# Antibody Fv mutations against TnpB

The target is the IS66 family insertion sequence element accessory protein TnpB, from Gammaproteobacteria.

Target sequence: MVRPGNSSLQVYLYAQPVDMRKQIDGLSALVEQSMTVSAFSKSLFVFVNKRKDKLKILYWEKNGFVIWHKRLEDNRFCWPKAGEPAQVSVKELNMLLDGYDIFRFKPHAPLKSVSGMTTR

Starting Fv, numbered sequentially along each chain: VH: QVQLQESGPGLVKPSETLSLTCTVSGSSVSSSLWHWVRQPPGKGLEGLGVILPDGSAYYNSALMSRVTISKDNSKSQVSLKMSSLTAADTAVYYCARASRSYAMDVWGQGTTVTVSS VL: DIQMTQSPSSLSASLGDRVTISCSASQGIKKNLNWYQQKPDGTVKLLIYYAKKLQSGVPSRFSGSGSGTDYTLTISSLQPEDIATYYCQQDKGPTGTFGGGTKLEIK

Co-folded model of the target and the binder:
């Protein structure tokens, strides 16, 4: 299974839905335009479509960008709302990828310094 | 098929620490939520806490200073520790699994714990 | 913690009766409400989750309804094996607070 195991990676959720026809150039542009963190950093940038049944993860790997793409066949991803944290742990990402609502039980964390990460 | 079996002491003295183990078969401990629930004699069900796949745990506010839930993925076990026992802690103790629905869809048979001198 | 008030505390009904059990939350729980059955031997099983979704293997005579703070469990035609205590439980918050239970007996 190809999932991140490195708990020191930074994970950023892009708050707005994106068109899943966007590829590396389109998604990296969204990171550079909307986030305070470079698309080349050791970070995972996570995007969801409007229906929330498709998800992409963009990351820089050594000498190139990689897109990891998942489609849920029967369910939808639980995505943060306005005022929810835009940055999550790798463990929280793996729960989100399994379809959990990772914000259900957690107290609202004050992650207000991450400009442009959460817009809806 | 997922099965849960609670085990631990049947009799414990006041002021001591209760240690219970839930042994899980047919499912990975790492990918589910695990609850401990108790039922004092003649009373209703009372949730004690839950441990999530990411390792975070949440506890009943009335008991949170005395309760710890942990898991050991390699042993397929979920554990409950409860300190400073009194007679009010006498109950049947259950472990239960919850998945993506967050509802407890698999329950153990329960184990009786009596707190008495 | 969110408090759950369940009524009645006990209920006696005849075979074939329609039985309704009520559950009220101290605040809105957005259908994050489950129903459990506990048999006299102590065995517990999930009946209904997310207020109205029927758990696999549960007979269709069981149904749930409600929203906001007020929820109900209905048994459309009471059967002998339905002798049990029924609990509602909210899972909007992490504590998983239960109602006080409803003991169901056959007349």
């Amino acid at each position: 299974m190809v999932r991140p195991g490195n708990s020191s990676l930074q994970v950023y959720l892009y708050a707005q839905p994106v068109d899943m026809r966007k590829q590396i150039d389109g998604l990296s542009a969204l990171v550079e335009q909307s986030m305070t963190v470079s698309a080349f950093s050791k970070s995972l940038f996570v995007f969801v479509n409007k229906r929330k049944d498709k998800l992409k993860i963009l990351y820089w790997e050594k000498n190139g960008f990689v897109i990891w793409h998942k489609r849920l066949e029967d369910n939808r991803f639980c995505w943060p709302k306005a005022g929810e944290p835009a940055q999550v742990s790798v463990k929280e990402l793996n729960m989100l990828l399994d379809g959990y609502d990772i914000f259900r039980f957690k107290p609202h964390a004050p992650l207000k310094s991450v400009s442009g990460m959460t817009t809806r | 098929q997922v099965q849960l079996q609670e085990s631990g002491p049947g009799l414990v003295k006041p002021s001591e620490t209760l240690s219970l183990t839930c042994t899980v078969s047919g499912s990975s401990v790492s990918s589910s939520l695990w609850h401990w629930v108790r039922q004092p004699p003649g009373k209703g069900l009372e949730g004690l806490g839950v441990i999530l796949p990411d390792g975070s745990a949440y506890y009943n506010s009335a008991l949170m200073s005395r309760v710890t839930i942990s898991k050991d993925n390699s042993k397929s076990q979920v554990s409950l520790k409860m300190s400073s026992l009194t007679a009010a802690d006498t109950a049947v103790y259950y472990c239960a699994r919850a998945s993506r629905s967050y509802a407890m869809d698999v329950w153990g048979q329960g184990t009786t714990v009596t707190v008495s001198s | 913690d969110i408090q759950m008030t369940q009524s009645p505390s006990s209920l006696s009904a005849s075979l074939g009766d329609r039985v309704t059990i009520s559950c009220s939350a101290s605040q809105g729980i957005k259908k994050n409400l489950n129903w459990y059955q506990q048999k006299p031997d102590g065995t517990v099983k999930l009946l209904i989750y997310y207020a109205k979704k029927l758990q696999s293997g549960v007979p269709s005579r069981f149904s749930g309804s409600g929203s906001g703070t007020d929820y109900t469990l209905t048994i459309s035609s009471l059967q002998p094996e339905d002798i049990a205590t029924y609990y509602c439980q909210q899972d909007k918050g992490p504590t998983g607070t239960f109602g006080g239970g409803t003991k169901l007996e056959i007349k």

All structures and changes in binding described here are computed, not measured.

## Heavy-chain L52->E, P53->Q and S56->Y

This CDR-H2 mutant ranks worse than the starting design, which remains the incumbent. Originally, L52 rests against target F105, P53 against target M95 and Y100, and S56 hydrogen-bonds to target K106. The mutant cannot be placed reliably. Polar side chains may suit that hydrophobic patch poorly, but the three effects cannot be separated.

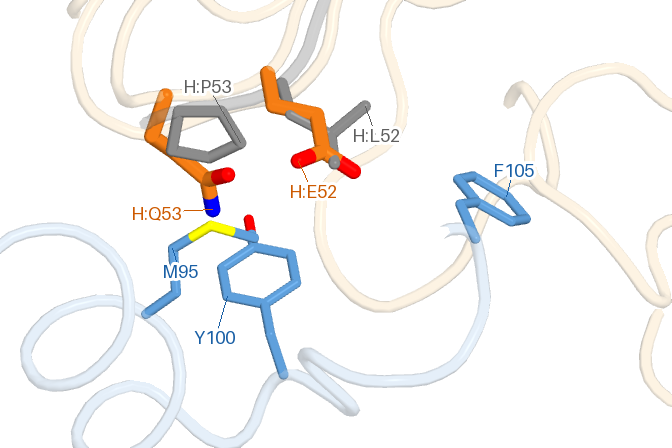
Heavy-chain L52->E and P53->Q overlaid on the earlier pose near target M95, Y100 and F105, with old side chains gray, new ones orange and target residues blue. In every panel, a dashed line is a polar contact in that particular model; the description keeps to bonds found in a majority of the models.

## Light-chain N32->D and G93->W

The pair ranks lower. In the incumbent, N32 hydrogen-bonds to target R104 and G93 grazes target F105. Aspartate looks a natural partner for arginine, yet no dependable pose emerges. Tryptophan may be too bulky for a glycine site, though either mutation could be responsible.

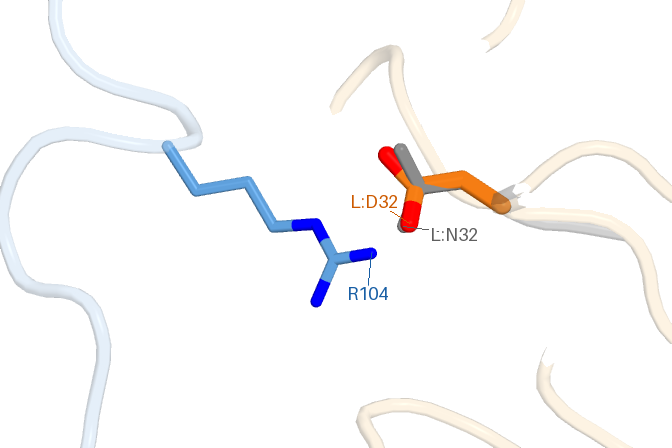
Light-chain N32->D overlaid on the earlier pose beside target R104.

## Heavy-chain S99->F

The result is a predicted loss. This CDR-H3 serine only brushes target Y100, and phenylalanine leaves the binding pose uncertain. There may be too little room for a ring.

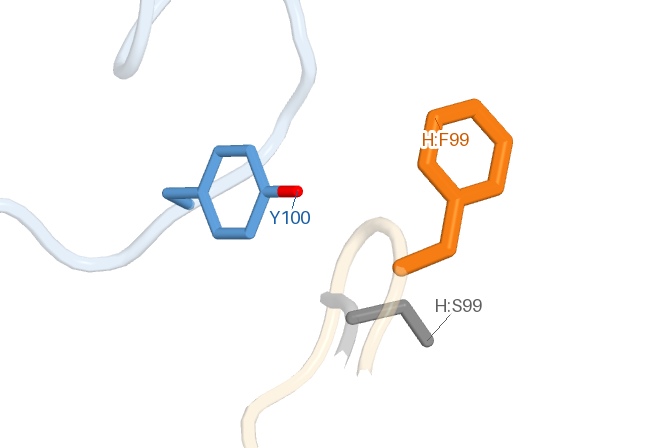
Heavy-chain S99->F beside target Y100.

## Heavy-chain P53->V and R100->S, light-chain D91->R

This mutant ranks worse. In the incumbent, P53 lies against target M95 and Y100, R100 against target N75 and G99, and D91 holds target R104 through a salt bridge and a backbone hydrogen bond. The mutant has no trustworthy pose. Facing arginine with arginine is a plausible cause, although the heavy-chain mutations may contribute.

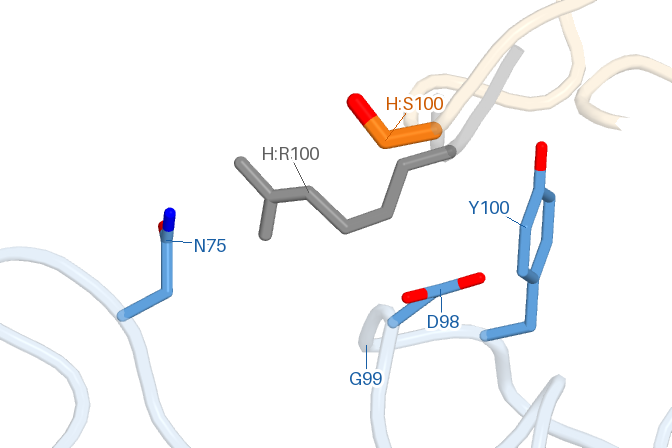
Heavy-chain R100->S overlaid on the earlier pose near target N75, D98, G99 and Y100.

## Heavy-chain Y102->F, light-chain N32->D and P94->G

Together these give a predicted loss. Y102 normally packs against target Y100, R104 and F105 and hydrogen-bonds to the backbone of target D101. N32 bonds to target R104, and P94 leans on target F105. Removing the tyrosine hydroxyl or loosening CDR-L3 with glycine could each hurt, but the pose is too uncertain to say.

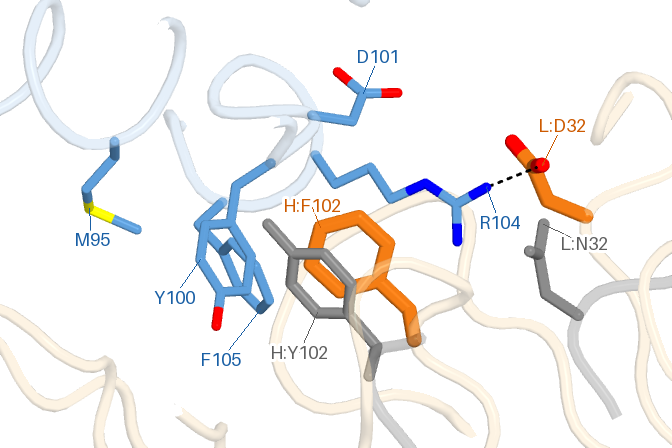
Heavy-chain Y102->F and light-chain N32->D with target M95, Y100, D101, R104 and F105.

## Heavy-chain Y58->D and Y102->N

The double mutant ranks lower and cannot be positioned with confidence. Both tyrosines contact target F105 in the incumbent, and Y102 also reaches target Y100, D101 and R104. Small polar side chains probably cannot replace that aromatic surface.

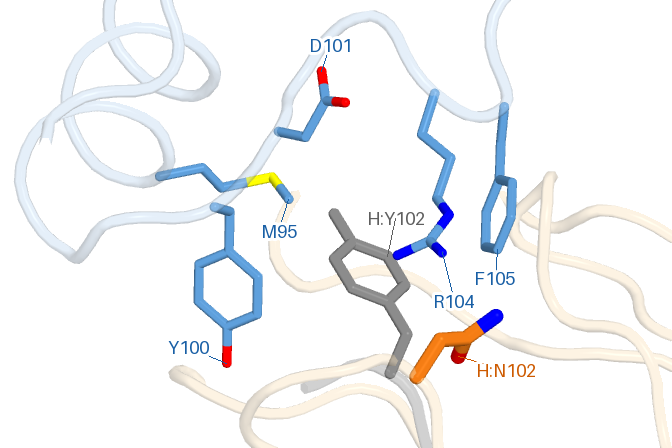
Heavy-chain Y102->N overlaid on the earlier pose near target M95, Y100, D101, R104 and F105.

## Light-chain D91->G

On its own, this mutation ranks worse. Glycine removes the carboxylate that pairs with target R104, and no reliable pose remains. The salt bridge likely matters, though added loop flexibility could also play a part.

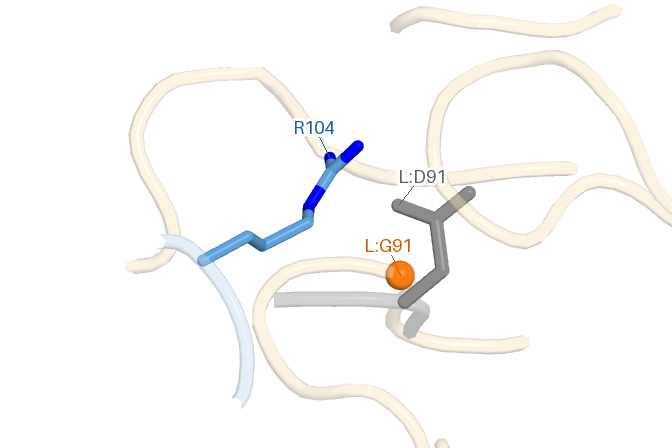
Light-chain D91->G overlaid on the earlier pose beside target R104.

## Heavy-chain R100->L

This mutant ranks far better and becomes the incumbent. Arginine lies against target N75 and G99 without forming a salt bridge, whereas leucine keeps G99 and exchanges N75 for the ring of target Y100. A compact hydrophobic side chain probably fits that ring better, and it removes a positive charge near a target segment rich in basic residues.

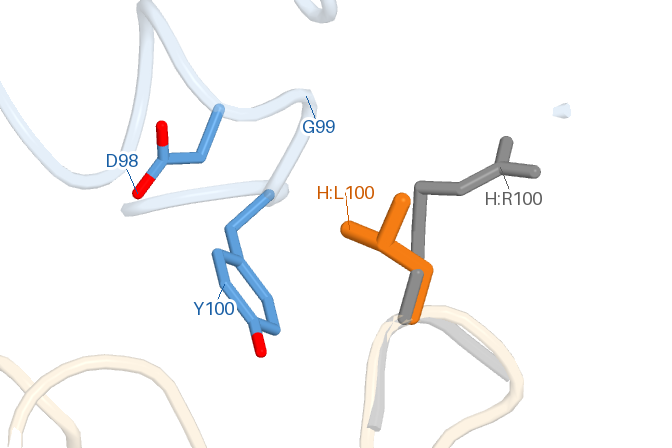
Heavy-chain R100->L near target D98, G99 and Y100, with the old binder overlaid on the new pose.

## Heavy-chain P53->Y and Y102->W, light-chain G93->W

The predicted loss is large, so the R100->L design stays. P53 and Y102 already fit against target Y100 and its neighbours, while G93 just reaches target F105. Enlarging all three leaves no credible pose. Crowding is a reasonable guess, but its source is unresolved.

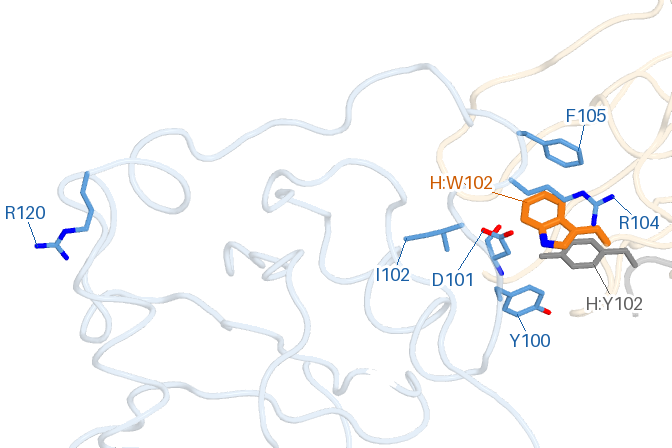
Heavy-chain Y102->W with target Y100, D101, I102, R104, F105 and R120.

## Heavy-chain Y58->G

The mutant ranks lower than the incumbent. Tyrosine packs against target F105, whereas glycine makes no lasting contact. Heavy-chain L33 now meets F105, but apparently does not compensate for the missing ring.

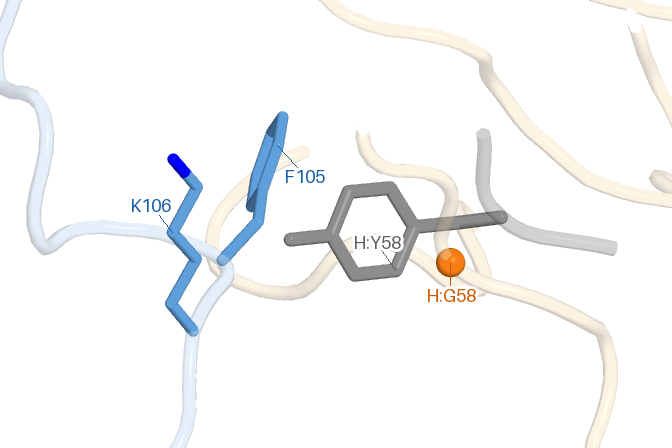
Heavy-chain Y58->G near target F105 and K106.

## Light-chain N32->F and G93->D

This pair ranks higher and is carried forward as the incumbent. Position 32 trades its hydrogen bond to target R104 for packing against it, plausibly because an aromatic face suits arginine's flat, charged end. D93, like the glycine, only skims target F105, though its charge may complement the basic loop. Neither mutation is tested alone, so the credit belongs to the pair.

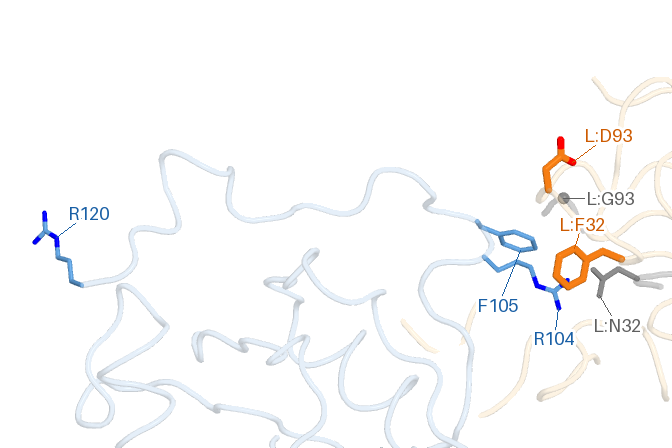
Light-chain N32->F and G93->D with target R104, F105 and R120.

## Light-chain Q27->P

The ranking is essentially unchanged, and the mutation is not kept. Neither glutamine nor proline makes a persistent target contact from this CDR-L1 position.

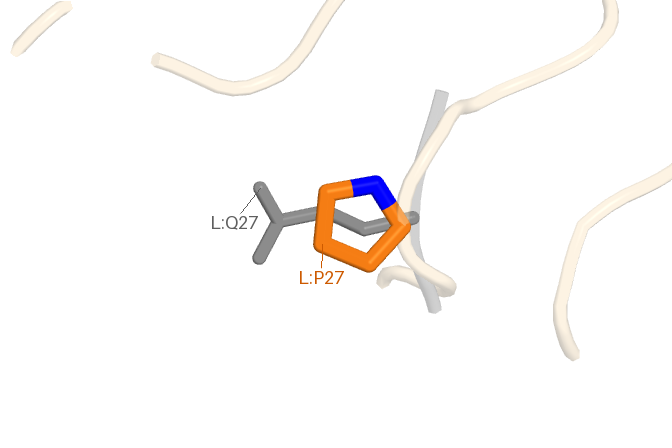
Light-chain Q27->P, with no target residue close enough to draw.

## Heavy-chain S32->G and L100->F, light-chain F32->Y

This combination ranks worse. Heavy-chain position 32 goes from brushing target Y100 to a backbone hydrogen bond with it, while heavy-chain S31 loses its own such bond. Heavy-chain F100 still contacts target G99 and Y100, and light-chain Y32 still contacts target R104. Such similar contacts do not explain the predicted loss.

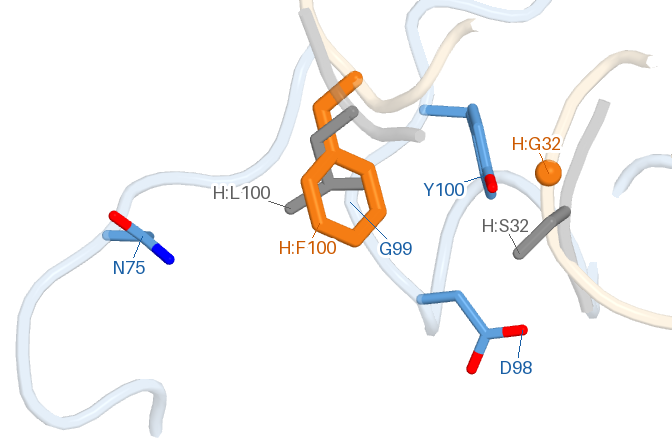
Heavy-chain L100->F and S32->G with target N75, D98, G99 and Y100.

## Heavy-chain D54->Y and S99->G, light-chain K92->D

These bring a predicted gain, and the mutant takes over as the incumbent. D54 packs against target K91 and M95 and forms a salt bridge with target K106, but sits near the like charge of target E92. Tyrosine gives up the bridge and the repulsion, keeps the packing, adds target N94 and hydrogen-bonds to target R3 and D98.

G99, like serine, scarcely meets target Y100. Light-chain D92 retains faint contact with target R104 and F105 and now grazes K106, where an acid should be more welcome than lysine.

The pose also shifts. Target F105 leaves heavy-chain L52 and Y58 for heavy-chain L33 and V50, and L52 moves onto target M95. Y54 shows the clearest new contacts, but its contribution is not isolated.

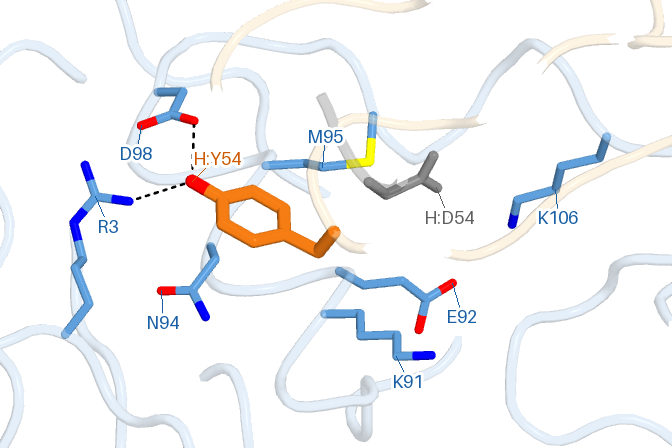
Heavy-chain D54->Y with target R3, K91, E92, N94, M95, D98 and K106.

## The best design and what the predictions favor

The best design carries heavy-chain D54->Y, S99->G and R100->L with light-chain N32->F, K92->D and G93->D. It ranks far higher than the start, and its predicted interface is moderately confident.

Final Fv: VH: QVQLQESGPGLVKPSETLSLTCTVSGSSVSSSLWHWVRQPPGKGLEGLGVILPYGSAYYNSALMSRVTISKDNSKSQVSLKMSSLTAADTAVYYCARAGLSYAMDVWGQGTTVTVSS VL: DIQMTQSPSSLSASLGDRVTISCSASQGIKKFLNWYQQKPDGTVKLLIYYAKKLQSGVPSRFSGSGSGTDYTLTISSLQPEDIATYYCQQDDDPTGTFGGGTKLEIK

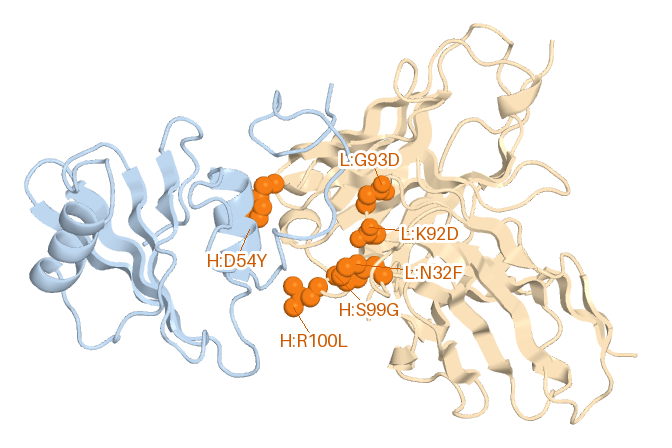
The final complex, with the target pale blue, the binder pale orange and side chains that differ from the start as orange spheres.

The predictions favor hydrophobic packing around target M95, Y100 and F105, with an acid and an aromatic ring at target R104. Single mutations give the firmest support: leucine at heavy-chain 100, aspartate at light-chain 91 and tyrosine at heavy-chain 58, which ends up against target P107.

Evidence from combined mutations favors phenylalanine at light-chain 32, acids at light-chain 92 and 93, and tyrosine at heavy-chain 54 against the target helix. It also supports keeping heavy-chain Y102 for its ring and hydroxyl, along with heavy-chain P53 and light-chain P94 for compact packing.

The predictions argue against bulk at heavy-chain 99, arginine at heavy-chain 100, and removing the light-chain 91 acid or the heavy-chain 58 ring. Tryptophan at light-chain 93 and aspartate at light-chain 32 also merit caution, though both appear only alongside other mutations.